The target is a bacterial DUF2442 domain-containing protein, possibly just one domain of it.

Target sequence: MPQNATVRAFEVVEPYTLRVQFTDNTEQVIYLKPVLVGELYGPLLDLQLFNQVTIDPEVKTLVWPNGADCDPATLHDWPQHKKAFAALARE

Starting design, a 63-residue minibinder: MKTYRIRVREWKKKSGDILYIGNIIYHENGEPIHASPFPQIQAKTEEEVIRLANKQIEILKKQ

Backbone model:
Amino acid sequence: MPQNATVRAFEVVEPYTLRVQFTDNTEQVIYLKPVLVGELYGPLLDLQLFNQVTIDPEVKTLVWPNGADCDPATLHDWPQHKKAFAALARE
Amino acid sequence: MKTYRIRVREWKKKSGDILYIGNIIYHENGEPIHASPFPQIQAKTEEEVIRLANKQIEILKKQ
């Protein structure tokens, strides 16, 4: 069964670091800097832009003002993904 | 009922260039689910974003 939890709440707790609470009562602390690369996500290295993150009301996940977002399943299972995403960024 | 919808946003960069950003939203029993890959689909034209999103939808249908 696919994971159906979405983002209920979040807090920016350190630069590039979000504490995210999900609808299944779990929580993740996510350090995003390693994946802030490329044309869409690279601008989020500017903390003035990064800190403007909100919750997309349609799909209930994190979204930034330039339209960048990340699906809730990836955020929910972040530890399983961060090594793979960081490796892709090096290429 | 399972359906796929493509949502396109545009972002005008400080350079003046426009980046088009595509999301795939999967609807199951009326519930919208973010089905876009990470990183998000992006291109210099709306038409290309839609084309790439349709290709990804075909992949998702095989899963």

The site on the target combines acidic residues (E39, D56, E58, D69, D71) with nonpolar and aromatic ones (L40, Y41, P43, V59, F85), many of them in loops. The binder meets it with three strands and a loop, and every mutation below is in the binder. All structures and binding effects described here are computed, not measured.

Problem: Is binding predicted to survive W to H at position 11 together with P to L at position 39?

Solution: No, it is predicted to weaken greatly, so the starting design stays. Binder W11, on the first strand, lies against target P43 and N66, and binder P39, in the loop, against target Y41. The mutant cannot be placed reliably on the target. Histidine offers less packing surface than tryptophan, but either mutation could be responsible.

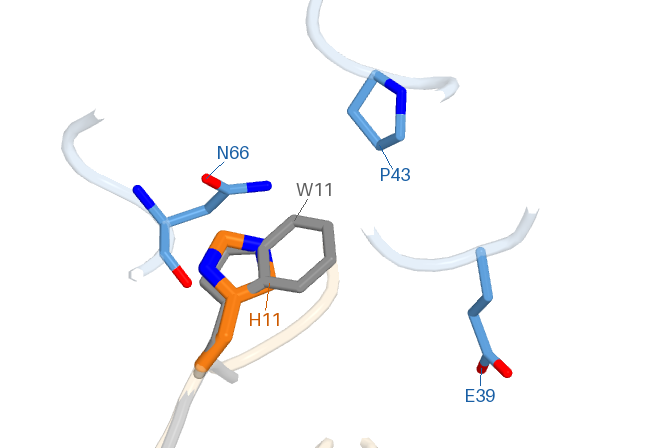
W to H at position 11 near target E39, P43 and N66, with the old side chain gray, the new one orange and target residues blue. Throughout, dashed lines are the polar contacts of just the one model drawn; the text counts only contacts that most of the models share.

Problem: Rate N to K at position 23, with P to Y at position 39, as positive, negative, or null for predicted affinity.

Solution: Negative, most likely. Binder N23, on the second strand, hydrogen-bonds to target D69, while binder P39 meets target Y41. Lysine might seem a natural partner for aspartate, yet no dependable binding arrangement emerges. The two effects cannot be separated.

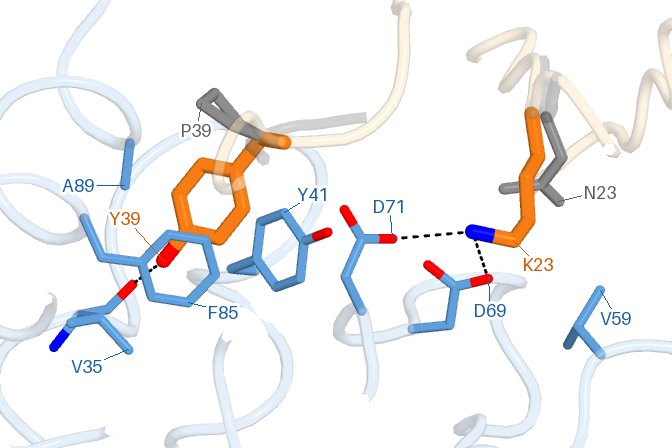
N to K at position 23 and P to Y at position 39, with target residues including Y41 and D69.

Problem: What is the expected binding outcome of H to I at position 34?

Solution: Probably much diminished binding. Binder H34, on the third strand, nestles among target V59, D69, D71 and P72 and hydrogen-bonds to D69. An isoleucine side chain cannot make that bond, which may be why the mutant's placement is uncertain.

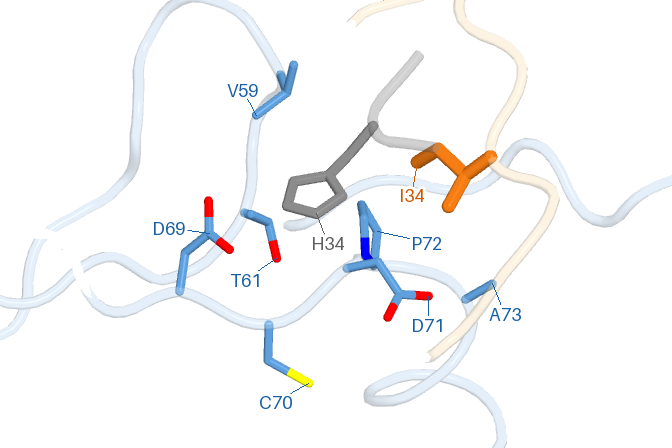
H to I at position 34, with target residues including V59, D69, D71 and P72.

Problem: Does predicted binding survive L to V at position 19 intact?

Solution: No, it is expected to weaken sharply. Binder L19, on the second strand, rests against target E39 and L40. Valine is also nonpolar, but shorter, and may fail to reach them. The modelled complex is too uncertain to confirm this.

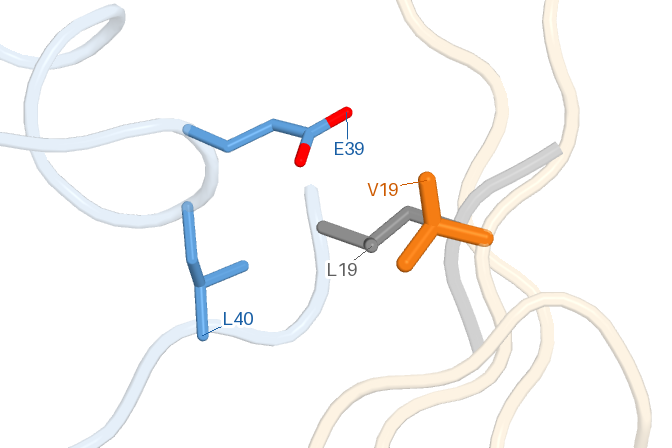
L to V at position 19, beside target E39 and L40.

Problem: Rate W to R at position 11, with P to Y at position 32, as positive, negative, or null for predicted affinity.

Solution: Strongly negative, most likely. Binder W11 covers target P43 and N66, and binder P32, on the third strand, leans on target E58. The mutant finds no convincing fit. Losing either the broad aromatic ring or proline's backbone restraint could account for that.

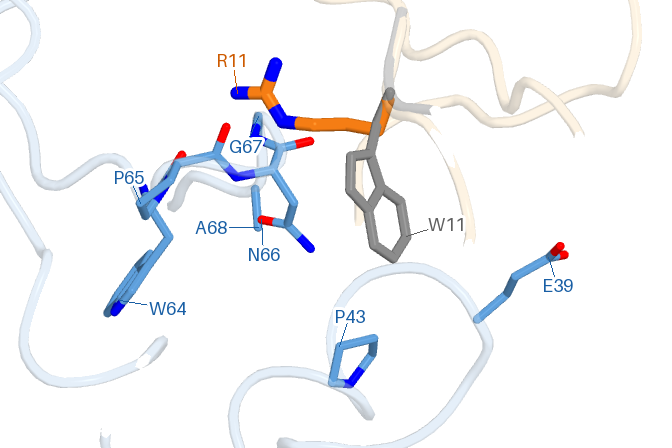
W to R at position 11, with target residues including E39, P43 and N66.

Problem: What is the expected binding outcome of I to G at position 21?

Solution: Probably diminished binding. Binder I21, on the second strand, contacts target L40 and G67. Glycine removes the side chain and tends to loosen strands. Either effect could matter, though the mutant's own contacts remain unresolved.

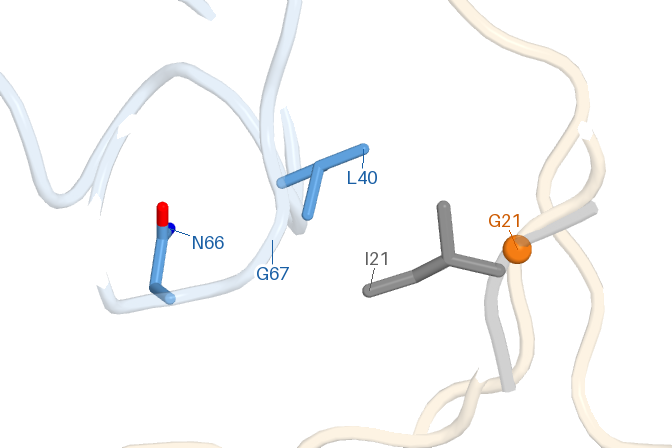
I to G at position 21, near target L40, N66 and G67.

Problem: Is binding expected to survive H to L at position 34?

Solution: No, predicted binding falls steeply, with no trustworthy placement. Leucine branches differently from isoleucine but is equally unable to replace the hydrogen bond to target D69. Together, the two mutants suggest that this spot needs histidine's polarity, its flat ring, or both.

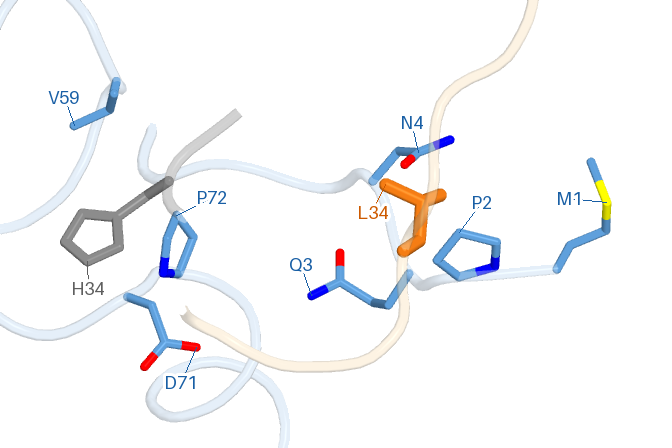
H to L at position 34, with target residues including V59, D71 and P72.

Problem: Rate I to Y at position 33, with F to Y at position 38, as positive, negative, or null for predicted affinity.

Solution: Positive, most likely, and this mutant becomes the best design so far. On the third strand, binder I33 has no lasting target contact, whereas Y33 grazes target V59. In the loop, binder Y38 keeps phenylalanine's contacts with target Y41 and F85 but trades V35 and C70 for L88 and A89, a helical patch that plausibly suits an aromatic ring.

Elsewhere, binder K14 gains a salt bridge to target D46, while binder L19, I21 and P39 lose their packing against target L40, G67 and Y41, respectively. This comparison alone cannot credit either tyrosine.

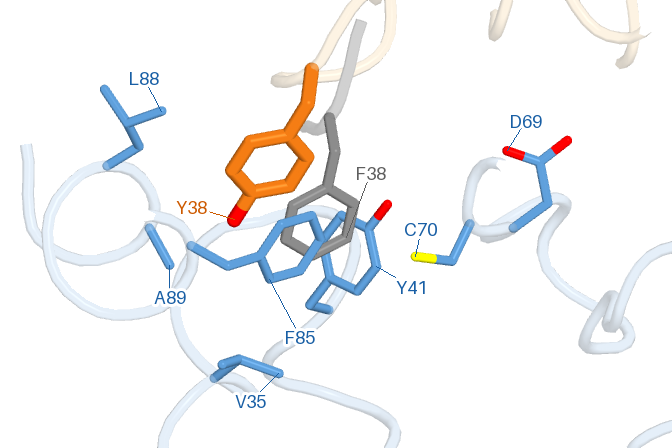
F to Y at position 38, with target residues including Y41, F85, L88 and A89.

Problem: What is the expected binding outcome of R to K at position 7?

Solution: Probably improved binding, and K7 is carried forward with both tyrosines. On the first strand, binder R7 forms salt bridges with target D56 and E58; lysine keeps only the link to E58. Binder L19 regains target L40, binder H34 adds target C70, and binder Q40 makes a backbone hydrogen bond to target Y41, although binder N23 loses its bond to target D69. The smaller positive side chain may let the wider interface settle better.

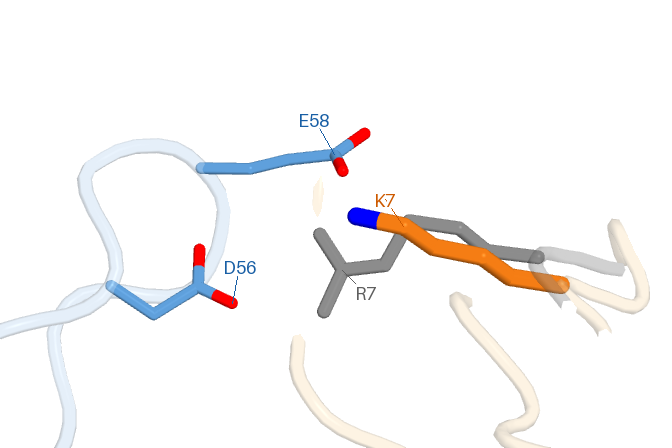
R to K at position 7, beside target D56 and E58.

Problem: Does predicted binding survive W to Q at position 11 together with P to K at position 32?

Solution: No, it is expected to weaken greatly. Packing from binder W11 to target P43 and N66, and from binder P32 to target E58, gives way to an ill-defined complex. Every replacement of W11 has fared badly, which hints that its large ring matters, but each has also come with the loss of a proline.

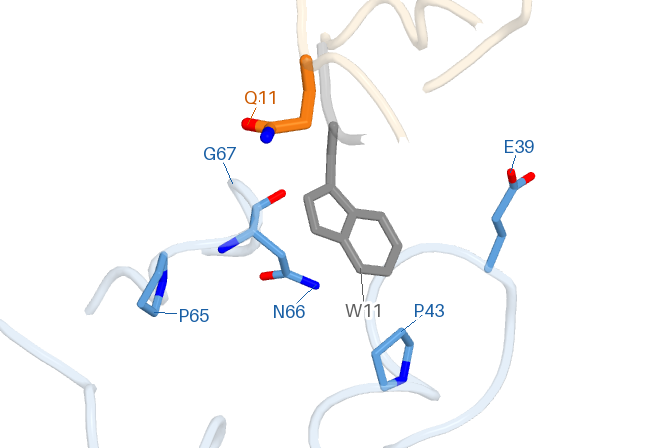
W to Q at position 11, with target residues including P43 and N66.

Problem: Rate Y to L at position 26 as positive, negative, or null for predicted affinity.

Solution: Strongly negative, most likely. In the best design so far, binder Y26 on the second strand lies against target P2. Aromatic rings pair well with proline, and leucine may lose that fit or unsettle the binder's fold. Where the mutant sits is unclear.

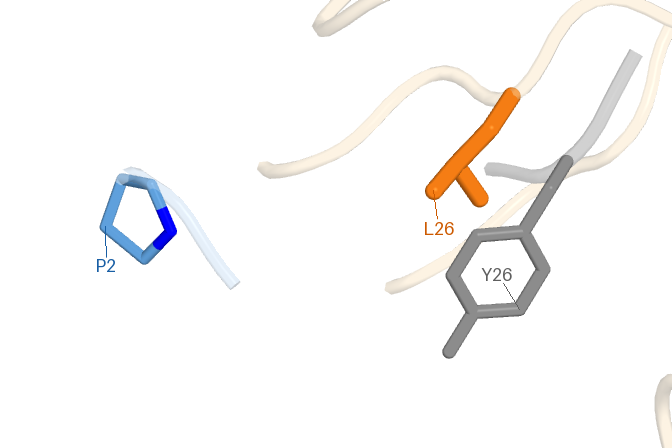
Y to L at position 26, beside target P2.

Problem: What is the expected binding outcome of N to Y at position 23?

Solution: Probably much diminished binding. Binder N23 now only brushes target G67 and D69, whereas tyrosine presses against target V59 and G67 and hydrogen-bonds to the G67 backbone. Binder K7 also gains target D56, and binder Y38 gains target D71. However, binder P32, H34 and Y38 lose target E58, C70 and Y41, respectively. As may also be true of lysine here, a longer side chain seems to disturb the surrounding fit.

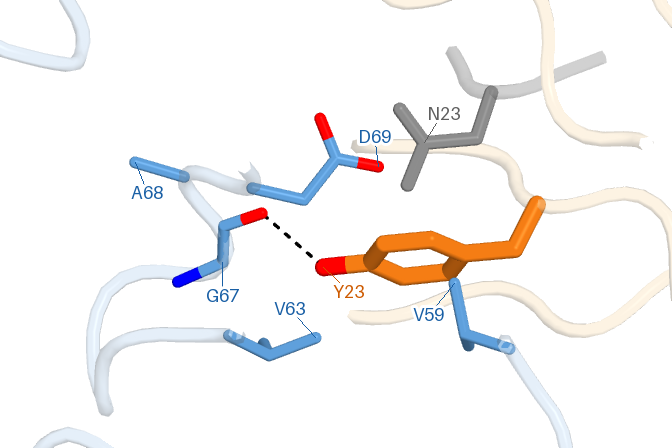
N to Y at position 23, with target residues including V59, G67 and D69.

Problem: Is binding predicted to survive Y to I at position 33?

Solution: No, it is predicted to weaken sharply. Binder Y33 rests on target P2 in the best design so far, and restoring the original isoleucine leaves no reliable docking. This reversal isolates position 33, suggesting that its tyrosine contributed to the earlier paired gain, perhaps by engaging the start of the target chain.

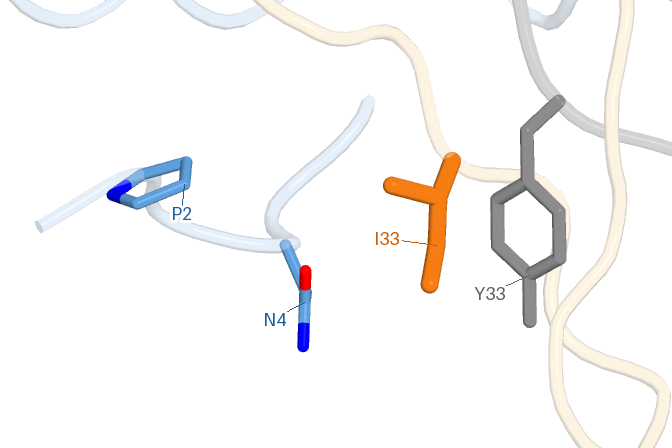
Y to I at position 33, near target P2 and N4.

Problem: Rate I to A at position 25 as positive, negative, or null for predicted affinity.

Solution: Strongly negative, most likely. Binder I25, on the second strand, fits against target E58 and V59. Alanine's methyl group is probably too small to fill that space, and the mutant has no well-defined position on the target.

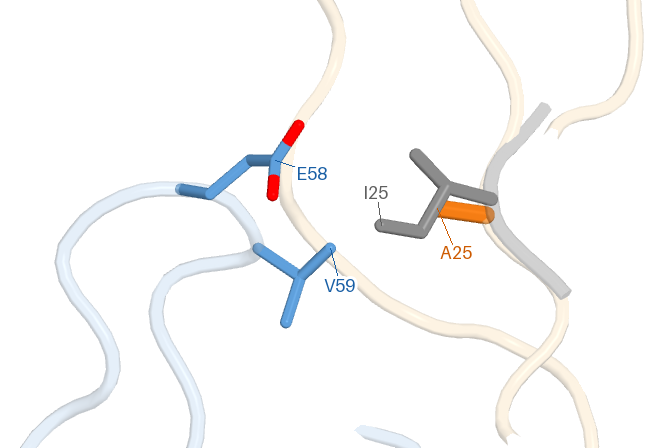
I to A at position 25, beside target E58 and V59.

Problem: What is the expected binding outcome of I to Y at position 21?

Solution: Probably much diminished binding. Binder I21 contacts target L40, while the mutant yields no credible arrangement. With glycine also unfavorable, the position appears to prefer a medium-sized nonpolar side chain: glycine may leave a gap, and tyrosine may crowd it.

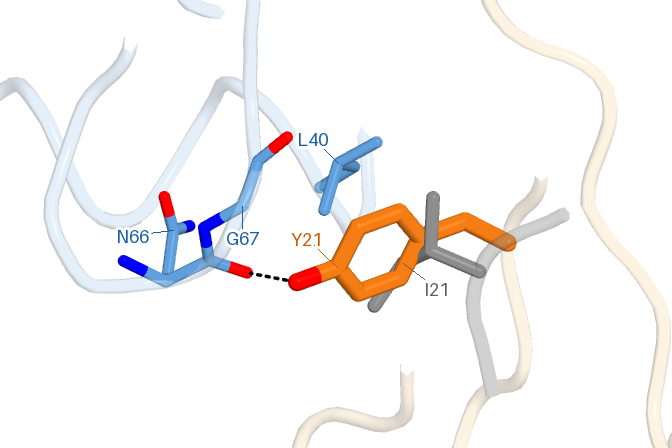
I to Y at position 21, near target L40, N66 and G67.

Problem: Does predicted binding survive E to S at position 10 intact?

Solution: Yes, and it is predicted to improve, so S10 joins the best design so far. Neither residue at this first-strand position keeps steady contact with the target, so direct contacts do not explain the gain. Neighboring binder R9 recovers a salt bridge to target D56 seen in the starting design. Removing a negative charge may help the binder approach this acidic surface.

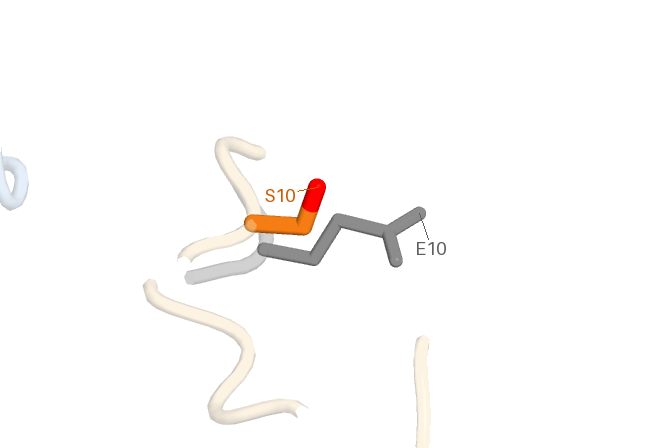
E to S at position 10, with no target residue close enough to draw.

Problem: Rate P to I at position 39 as positive, negative, or null for predicted affinity.

Solution: Strongly negative, most likely. Binder P39 only skims target Y41, and isoleucine makes no lasting contact, yet the whole binder shifts. Binder K7 gains a salt bridge to target D56, and binder R9 bonds to target D69 and the G67 backbone. Meanwhile binder L19, P32 and H34 lose packing against target E39, E58 and V59, respectively. Proline probably holds the loop in shape, which would also fit the paired mutants with leucine or tyrosine here.

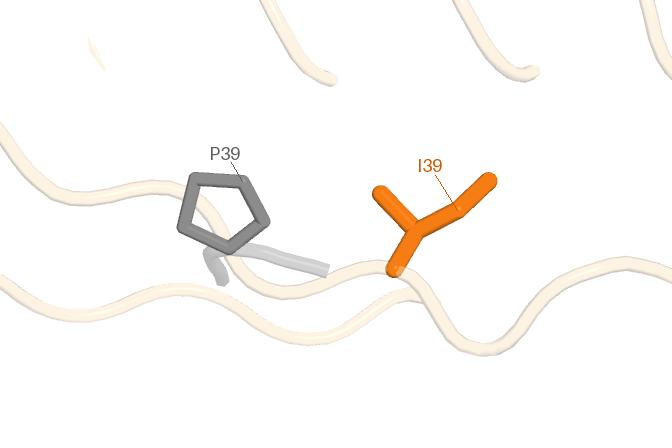
P to I at position 39, with the old binder overlaid on the new placement and no target residue near enough to draw.

Problem: What is the expected binding outcome of Y to V at position 38?

Solution: Probably diminished binding, so tyrosine stays. Valine keeps the contacts with target F85 and L88 but no longer reaches target Y41. Binder L19 loses target L40, binder H34 loses target C70, and binder Q40 loses its backbone hydrogen bond to target Y41. A large ring seems better able to span this patch.

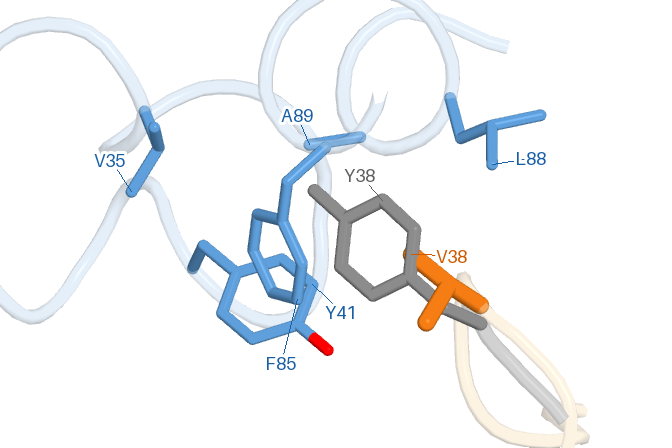
Y to V at position 38, with target residues including Y41, F85 and L88.

The best design overall carries R to K at position 7, E to S at position 10, I to Y at position 33 and F to Y at position 38. Its predicted binding is far better than that of the starting design.

Final sequence: MKTYRIKVRSWKKKSGDILYIGNIIYHENGEPYHASPYPQIQAKTEEEVIRLANKQIEILKKQ

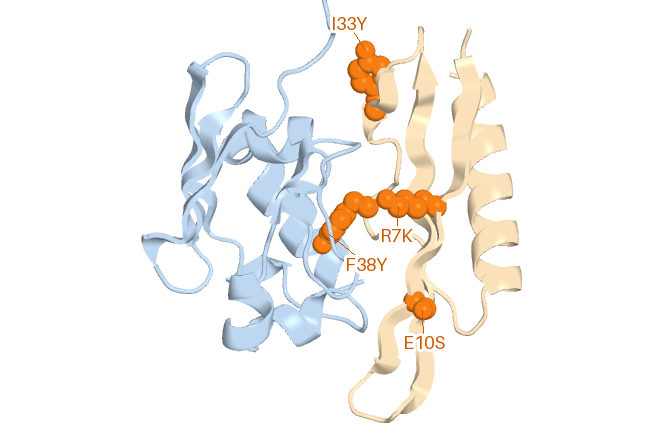
The final complex, with the target pale blue, the binder pale orange and the side chains that differ from the start as orange spheres.

The predictions favor a binder that answers the target's acidic residues with positive charge: binder R5 and K7 at target E58, binder R9 at target D56, and binder K13 at target E39, with neutral serine preferred to glutamate at position 10. Around target D69 they favor hydrogen bonding, supplied by binder H34 and by binder Q40, which is richly connected but untested by mutation.

For packing, they favor well-sized nonpolar side chains, with binder L19 and I21 against target L40 and binder I25 against target V59. Tyrosine is preferred at binder positions 26 and 33, near the start of the target chain, and an aromatic ring at 38, across target Y41, F85 and L88. Binder N23 and P39 are best kept, as are W11 and P32, although the evidence for those last two comes only from paired mutations.

The predictions disfavor shrinking the nonpolar side chains, adding bulk at binder positions 21 or 23, making position 34 aliphatic, and replacing the loop's proline. In these models, extra salt bridges do not make up for disturbed packing.